A tryptophan on a helix, with a histidine beside it and nonpolar side chains nearby, marks this site on a winged helix-turn-helix transcriptional regulator from Pseudomonadota. The structures are computed rather than measured, as is every judgement of whether a substitution helps, hurts or preserves binding.

The target: MVMAINLIAGKWAIPVLWHLLLTEDPLRFTEIRRRVPPITQKELTKQLRLFEEQGLVIRKPRPTVSPHVEYEATPLGRSFYGALDILRLWMIEHVDEVQQPKIRNS

The starting design, a 74-residue minibinder: MSEVSRRLRELMEELKRRAEEKGLSDSEAREAGERYFLSVYFMLQAYPGDPEELFDIAYEKADEEIEFFRRSLQ

Modelled complex:
């Protein structure tokens, strides 16, 4: 449990992983950034490197006439889809029922 | 606080409405809207800027996200 939580603990981890999991196609760096528009190039570079080190994402060089790099979730990374999808369903159904502690009053 | 939740639900319903306009079924459009709700929620947690800026971006790119979702169904 703790080990799985650490895999997705970073600030941008869930947003980036979620958007990679919403498609089966490999995505170019710029395509990922367009789908997580507030993320900076530096933050996305860092997050993708972490995911590679953790085995959640694989970097796929494409040595064509116009060489480029694409990213896709590994089978391990893709296994998170079910958990994130259940969380999505839970949040939609229950967000109004959950009393959240006040973060700051005025 | 409740304002952000309200804004997220409004965005979800708008995305659902646009998805139905593009020919997705009711259940497909609902799923697309719910996915976008979560996408923007997660980005709000990570984004250090003004939440209004993120909502503006989200409305501007909503059609693109619907088309991406639609293509993933086929």
């Amino acid at each position: 449990m703790v080990m799985a939580i650490n895999l997705i603990a970073g600030k941008w981890a869930i947003p980036v992983l979620w958007h990679l999991l919403l498609t089966e196609d490999p995505l170019r760096f710029t395509e990922i950034r367009r789908r997580v528009p507030p993320i900076t190039q530096k933050e996305l570079t860092k997050q993708l490197r972490l995911f590679e080190e953790q085995g959640l994402v694989i970097r796929k060089p494409r040595p064509t006439v116009s060489p480029h790099v694409e990213y896709e979730a590994t089978p391990l990374g893709r296994s998170f889809y079910g958990a994130l999808d259940i969380l999505r369903l839970w949040m939609i159904e229950h967000v109004d029922e959950v009393q959240q502690p006040k973060i700051r009053n005025s | 606080m409740s304002e952000v939740s309200r804004r997220l639900r409004e965005l979800m319903e708008e995305l659902k409405r646009r998805a139905e306009e593009k020919g997705l079924s009711d259940s497909e459009a609902r799923e697309a809207g719910e996915r976008y709700f979560l996408s923007v929620y997660f980005m709000l947690q990570a984004y250090p800027g003004d939440p209004e800026e993120l909502f503006d971006i989200a409305y501007e790119k909503a059609d693109e996200e619907i088309e991406f979702f639609r293509r993933s169904l086929q």

The binder's second helix lies across that tryptophan, the target's W18. Its first helix meets the target's I92 and D96, and its third runs past the target's R34, R35 and P37. Each trial modifies the working design, the best so far.

The first trial combines F37G and L54H, replacing residues that rest on the target's I92 and P38 respectively. Predicted affinity falls sharply, and both are dropped. No reliable pose emerges. Glycine removes a ring and weakens a helix, while histidine puts polarity into a nonpolar contact, so either could be responsible.

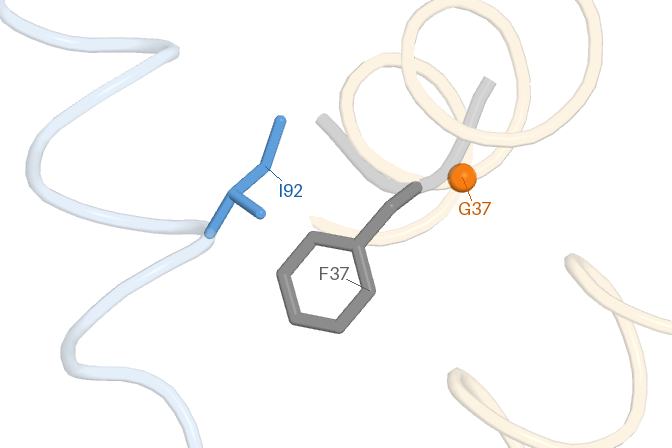
F37G near the target's I92, with the old side chain in gray, the new one in orange and target residues in blue. Each close-up shows one of several predicted models, with close polar atoms joined by dashes; the description keeps to bonds found in a majority of the models.

E65Q replaces a third-helix glutamate that forms a salt bridge with the target's R35. Binding is probably tighter, and this becomes the working design. The glutamine hydrogen-bonds to that arginine's backbone, and the binder's Y41 gains the target's V95. A neutral amide may let the helices settle better than the ion pair does.

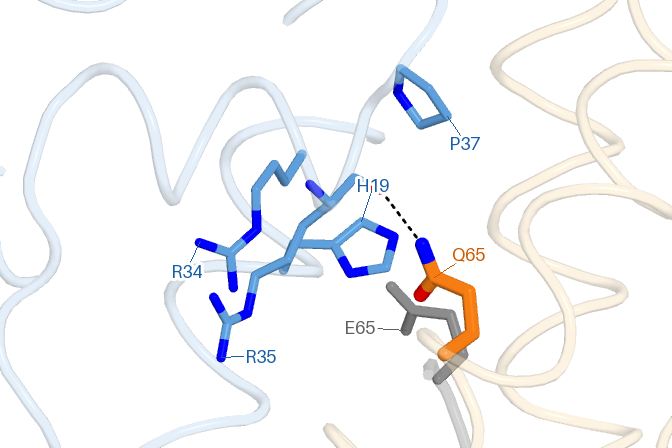
E65Q with the target's H19, R34, R35 and P37.

F37Q changes the second-helix ring that now lies against the target's M91, I92 and V95. Predicted binding deteriorates badly, so phenylalanine stays. Glutamine only grazes I92 and V95, and the binder's R9 loses its hydrogen bond to the I92 backbone. This nonpolar patch seems to need hydrophobic cover.

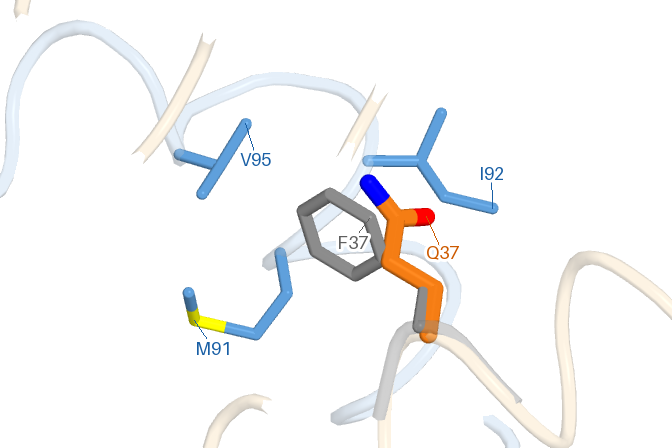
F37Q with the target's M91, I92 and V95.

P51D and S72D alter opposite ends of the third helix, where the proline has no lasting contact and the serine just brushes the target's L22. The pair appears to boost binding in the model, and both are kept. D51 meets the target's I103, while D72 lies against its L22 and T23 and pairs with its R35. Supplying that arginine with an acid is a plausible benefit, though the two substitutions cannot be separated.

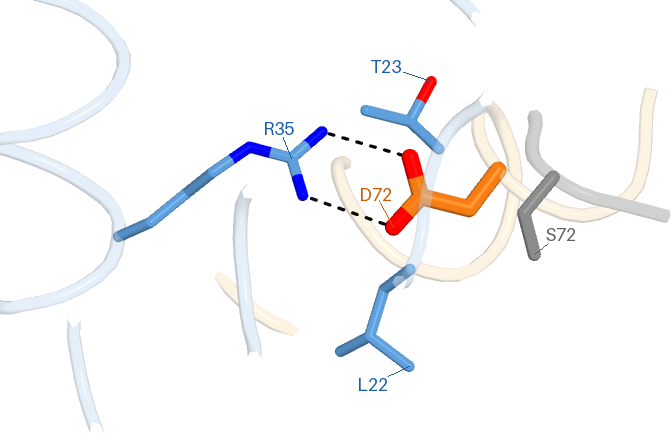
S72D with the target's L22, T23 and R35.

Next come F42V, at a second-helix ring touching the target's I14, P15 and L87, and D51L, at the aspartate on its I103. Expected affinity drops steeply, and neither is kept. Valine retains I14 and P15 but falls short of L87, and leucine finds no stable partner. An underfilled hydrophobic surface may explain part of the loss.

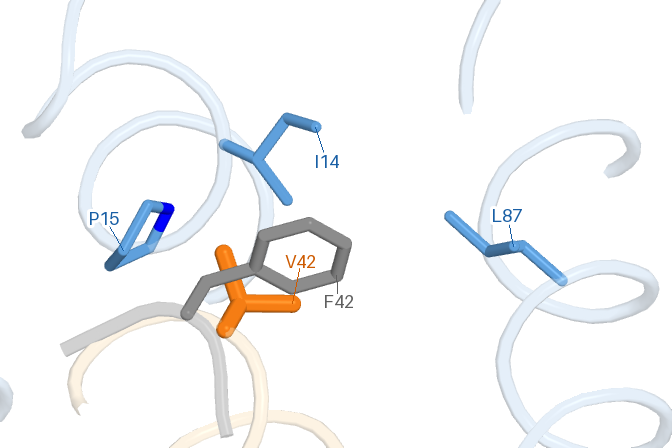
F42V with the target's I14, P15 and L87.

P48L changes a proline with no persistent target contact, in the loop between the second and third helices. Binding is probably far looser, and proline stays. The complex cannot be modelled with confidence, so contacts offer no explanation. Perhaps the proline holds the turn in shape.

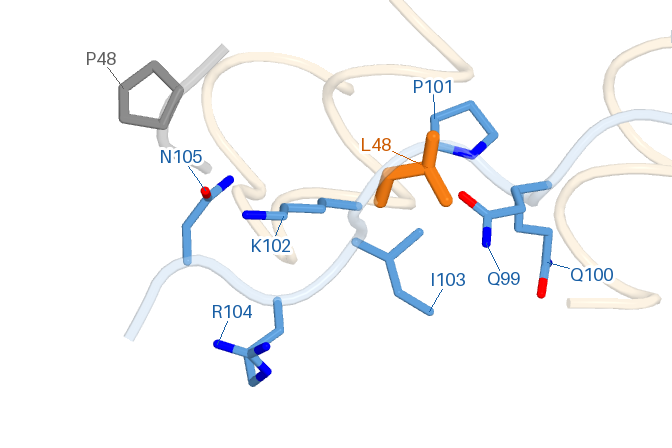
P48L laid onto the earlier design's pose, beside the target's Q99 through N105.

R35Y replaces the binder's own R35, which sits against the target's W18 and L22 and hydrogen-bonds to W18 through its backbone. Predicted binding worsens greatly, and the substitution is set aside. Tyrosine keeps both neighbours, adds the target's R88 and hydrogen-bonds to its Y81. However, the backbone bond goes, as does the bond from the binder's S39 to the target's H19, suggesting that the ring disturbs the helix's seating.

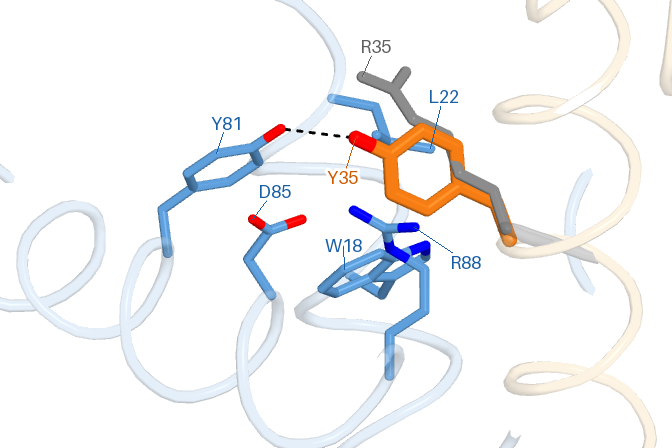
R35Y with the target's W18, L22, Y81, D85 and R88.

D50V and L54E replace a loop aspartate with no regular partner and the third-helix leucine on the target's P38. The calculation points to much weaker binding, and both are discarded. V50 meets the target's I103 and R104, and E54 forms a salt bridge with its K11, but the binder's M12 and M43 lose nonpolar contacts. The new interactions may come at the cost of a shifted fit.

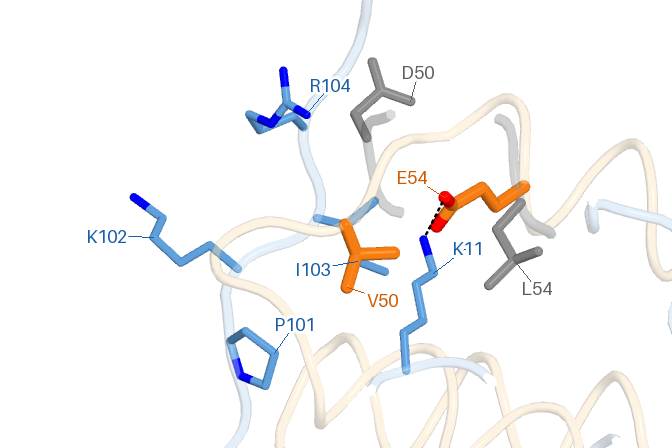
D50V and L54E, with the old binder laid onto the new pose, near the target's K11 and P101 through R104.

With S2T, the change falls on an N-terminal serine that skims the target's Q100. Predicted affinity holds steady, and the working design is unchanged. Threonine makes no lasting contact, so this position probably contributes little.

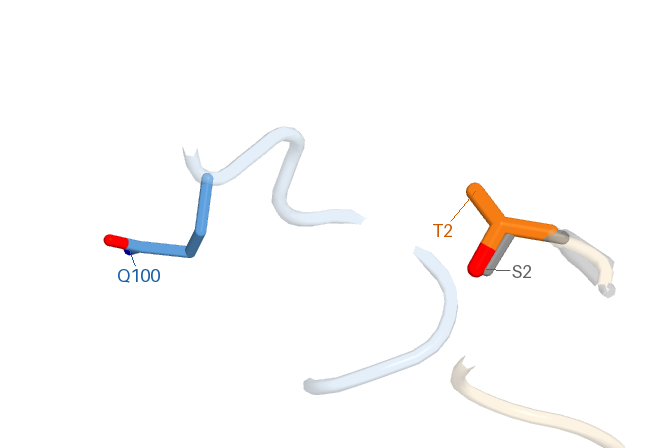
S2T near the target's Q100.

R35Y now returns with L38F, both in the second helix. The arginine lies on the target's W18 and L22, the leucine on its W18, L87 and R88. Binding is probably tighter, and both enter the working design. Y35 touches W18, L22 and R88, while F38 keeps the leucine's partners and extends to the target's I14, L84 and M91. Since R35Y alone fares badly on the same background, L38F evidently makes the difference, probably by filling this hydrophobic hollow. Whether it needs the tyrosine is untested.

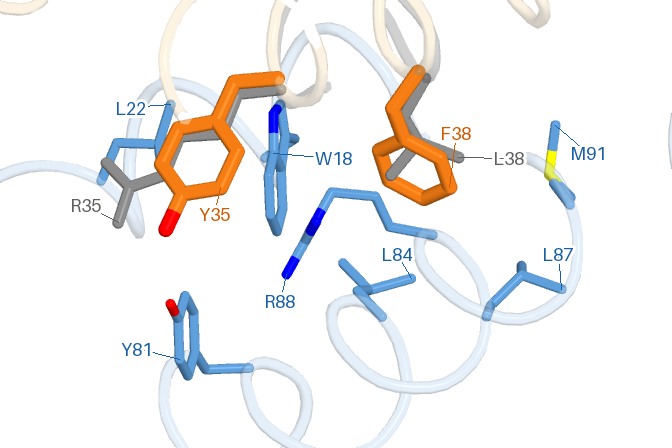
L38F and R35Y with the target's W18, L22, Y81, L84, L87, R88 and M91.

D50N and R71K change the loop aspartate, now grazing the target's K102, and a third-helix arginine close to the like charges of the target's R34 and R35. Modelled binding deteriorates, and neither is retained. N50 has no regular partner and K71 scarcely reaches the target's E31. Losing an acid near K102 could matter, but the contacts do not settle it.

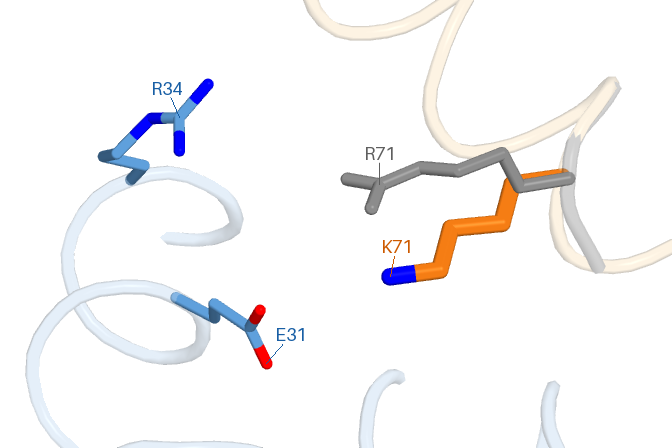
R71K with the target's E31 and R34.

F42R replaces the ring that now covers the target's I14, P15, L87 and M91. In the model this severely compromises binding, so F42 stays. Arginine hydrogen-bonds to the backbone of the target's G10 and keeps I14 and P15, but gives up L87 and M91. Like valine earlier, it apparently cannot match the ring's nonpolar coverage, and it brings a charge as well.

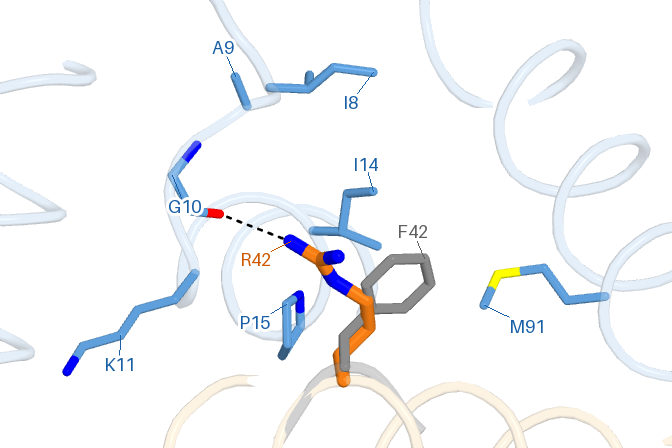
F42R with the target's I8 through K11, I14, P15 and M91.

E64Q and F68G act on the third helix, where the glutamate pairs with the target's R34 and the ring lies against its R34 and R35. Predicted affinity falls, and both are dropped. Q64 trades the salt bridge for a hydrogen bond to the R34 backbone, and G68 hardly meets R35. Lost charge pairing, lost packing or a floppier helix could each contribute.

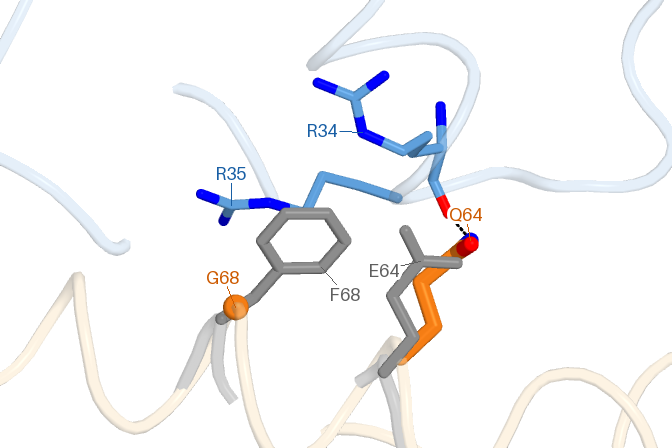
E64Q and F68G with the target's R34 and R35.

Y35E and Y41N replace two second-helix tyrosines. The first touches the target's W18, L22 and R88; the second lies on its M91, V95 and Q100, hydrogen-bonding to Q100. Binding is probably looser, and both tyrosines stay. E35 loses R88 and N41 keeps only M91, so the smaller polar side chains likely cover too little.

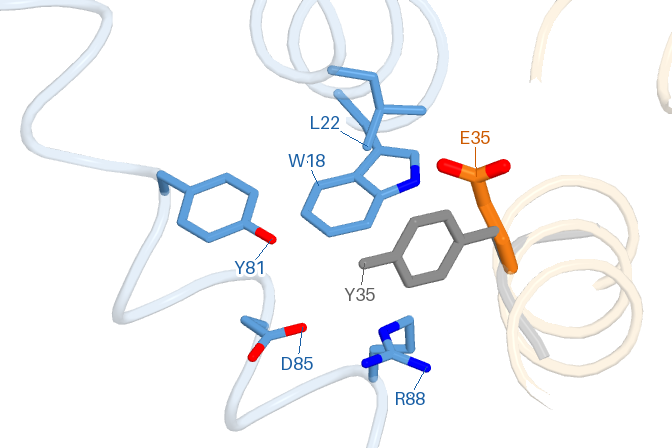
Y35E with the target's W18, L22, Y81, D85 and R88.

K61H changes a third-helix lysine resting on the target's P37. Computed binding remains comparable, and lysine is retained. Histidine makes the same contact. The hydrogen bonds from the binder's L44, Y47 and G49 backbone to the target's K102 vanish without evident cost, so their loss is a weak explanation for other outcomes.

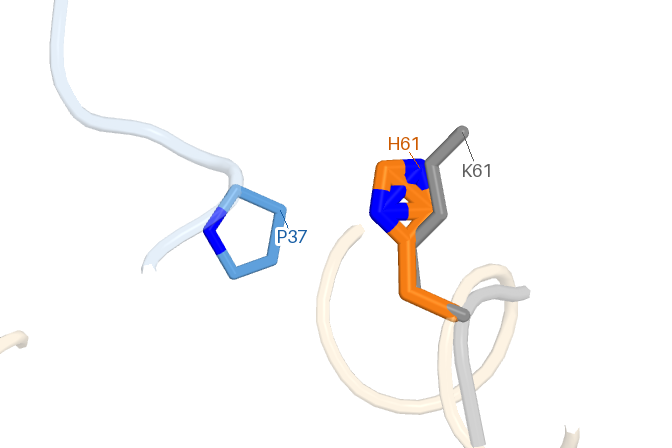
K61H against the target's P37.

A46S and D50V replace the alanine ending the second helix, tucked against the target's K11 and W12, and the aspartate near its K102. The prediction is a large loss of binding, and neither is kept. Serine leaves W12 and only brushes K11, while valine finds no partner. A hydroxyl may suit this snug spot poorly, but D50V has already appeared in another weak pair.

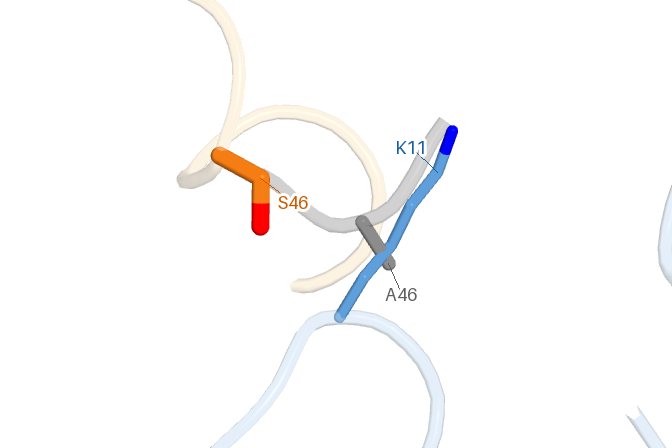
A46S near the target's K11, with the old binder laid onto the new pose.

Y41D and A46E put acids in place of the tyrosine on the target's M91, V95 and Q100 and the alanine on its K11 and W12. Expected affinity falls sharply, and both are rejected. D41 keeps only M91, and E46 touches K11 without a salt bridge. Both charges probably sit badly on largely nonpolar surfaces.

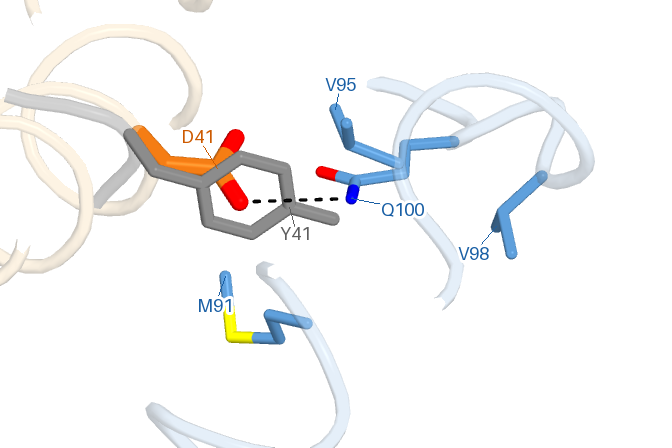
Y41D with the target's M91, V95, V98 and Q100.

Y41F and Q65R change that same tyrosine and the glutamine that now lies on the target's R35 and hydrogen-bonds to its R34 backbone. Binding is probably much looser, so the working design stands. F41 loses V95 and Q100. R65 hydrogen-bonds to the target's H19 but brings positive charge close to its R35. The missing hydroxyl and the repulsion are both plausible causes.

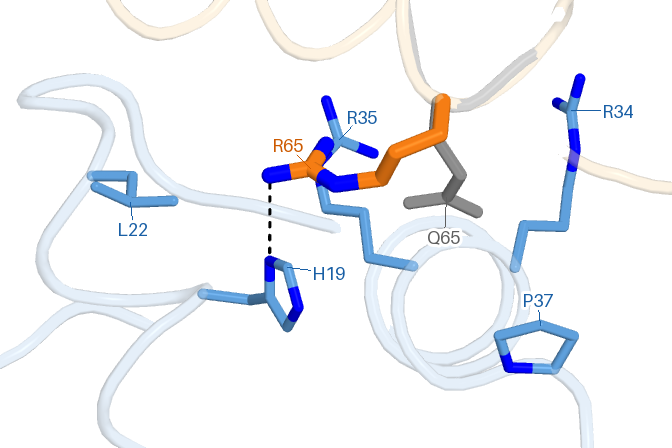
Q65R with the target's H19, L22, R34, R35 and P37.

F68L replaces the ring against the target's R34 and R35. The substitution appears neutral in the model and is not adopted. Leucine touches both arginines too, suggesting that nonpolar bulk suffices here.

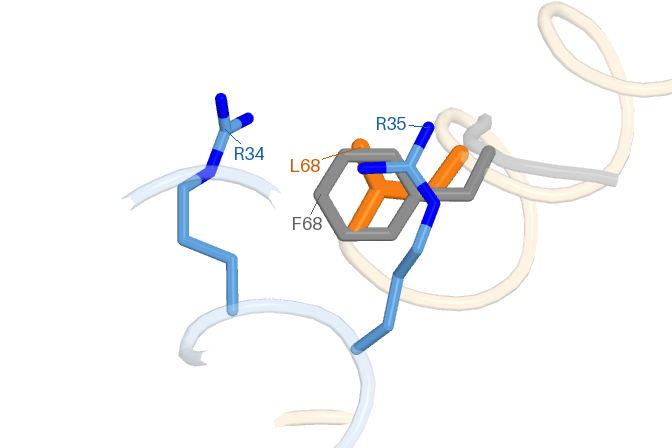
F68L with the target's R34 and R35.

The best design overall carries R35Y, L38F, P51D, E65Q and S72D. It is predicted to bind far better than the start, with a confidently modelled interface.

Its sequence: MSEVSRRLRELMEELKRRAEEKGLSDSEAREAGEYYFFSVYFMLQAYPGDDEELFDIAYEKADEQIEFFRRDLQ

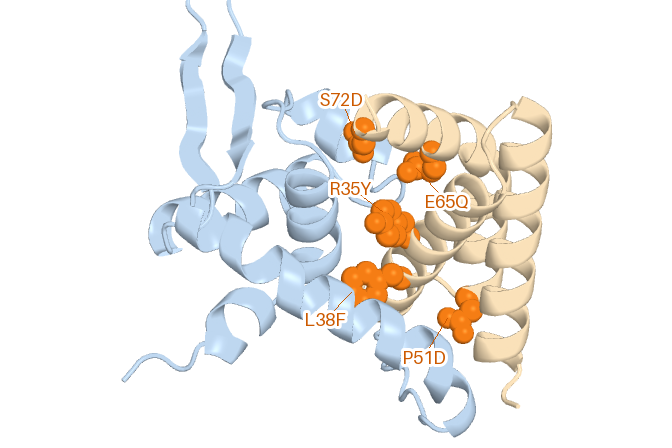
The final complex, with the target in pale blue, the binder in pale orange and side chains that differ from the start as orange spheres.

The predictions favor a binder whose second helix presents large hydrophobic side chains: F38 in the hollow around the target's W18, L84 and L87, F42 over its I14, P15 and M91, and F37 on its I92 and V95. Y35 is favored only alongside F38. The binder's Y41, A46, D50 and L54 are worth preserving, though each was changed only in pairs.

Along the third helix, the predictions favor acids at 64 and 72 facing the target's R34 and R35, a neutral amide at 65 and nonpolar bulk at 68. In the loop, they favor keeping P48, with D51 just beyond it pairing with the target's K102. They disfavor small, polar or charged replacements in the hydrophobic centre and, less certainly, added positive charge near the target's arginines. In these models, a new hydrogen bond or salt bridge seldom makes up for lost nonpolar packing.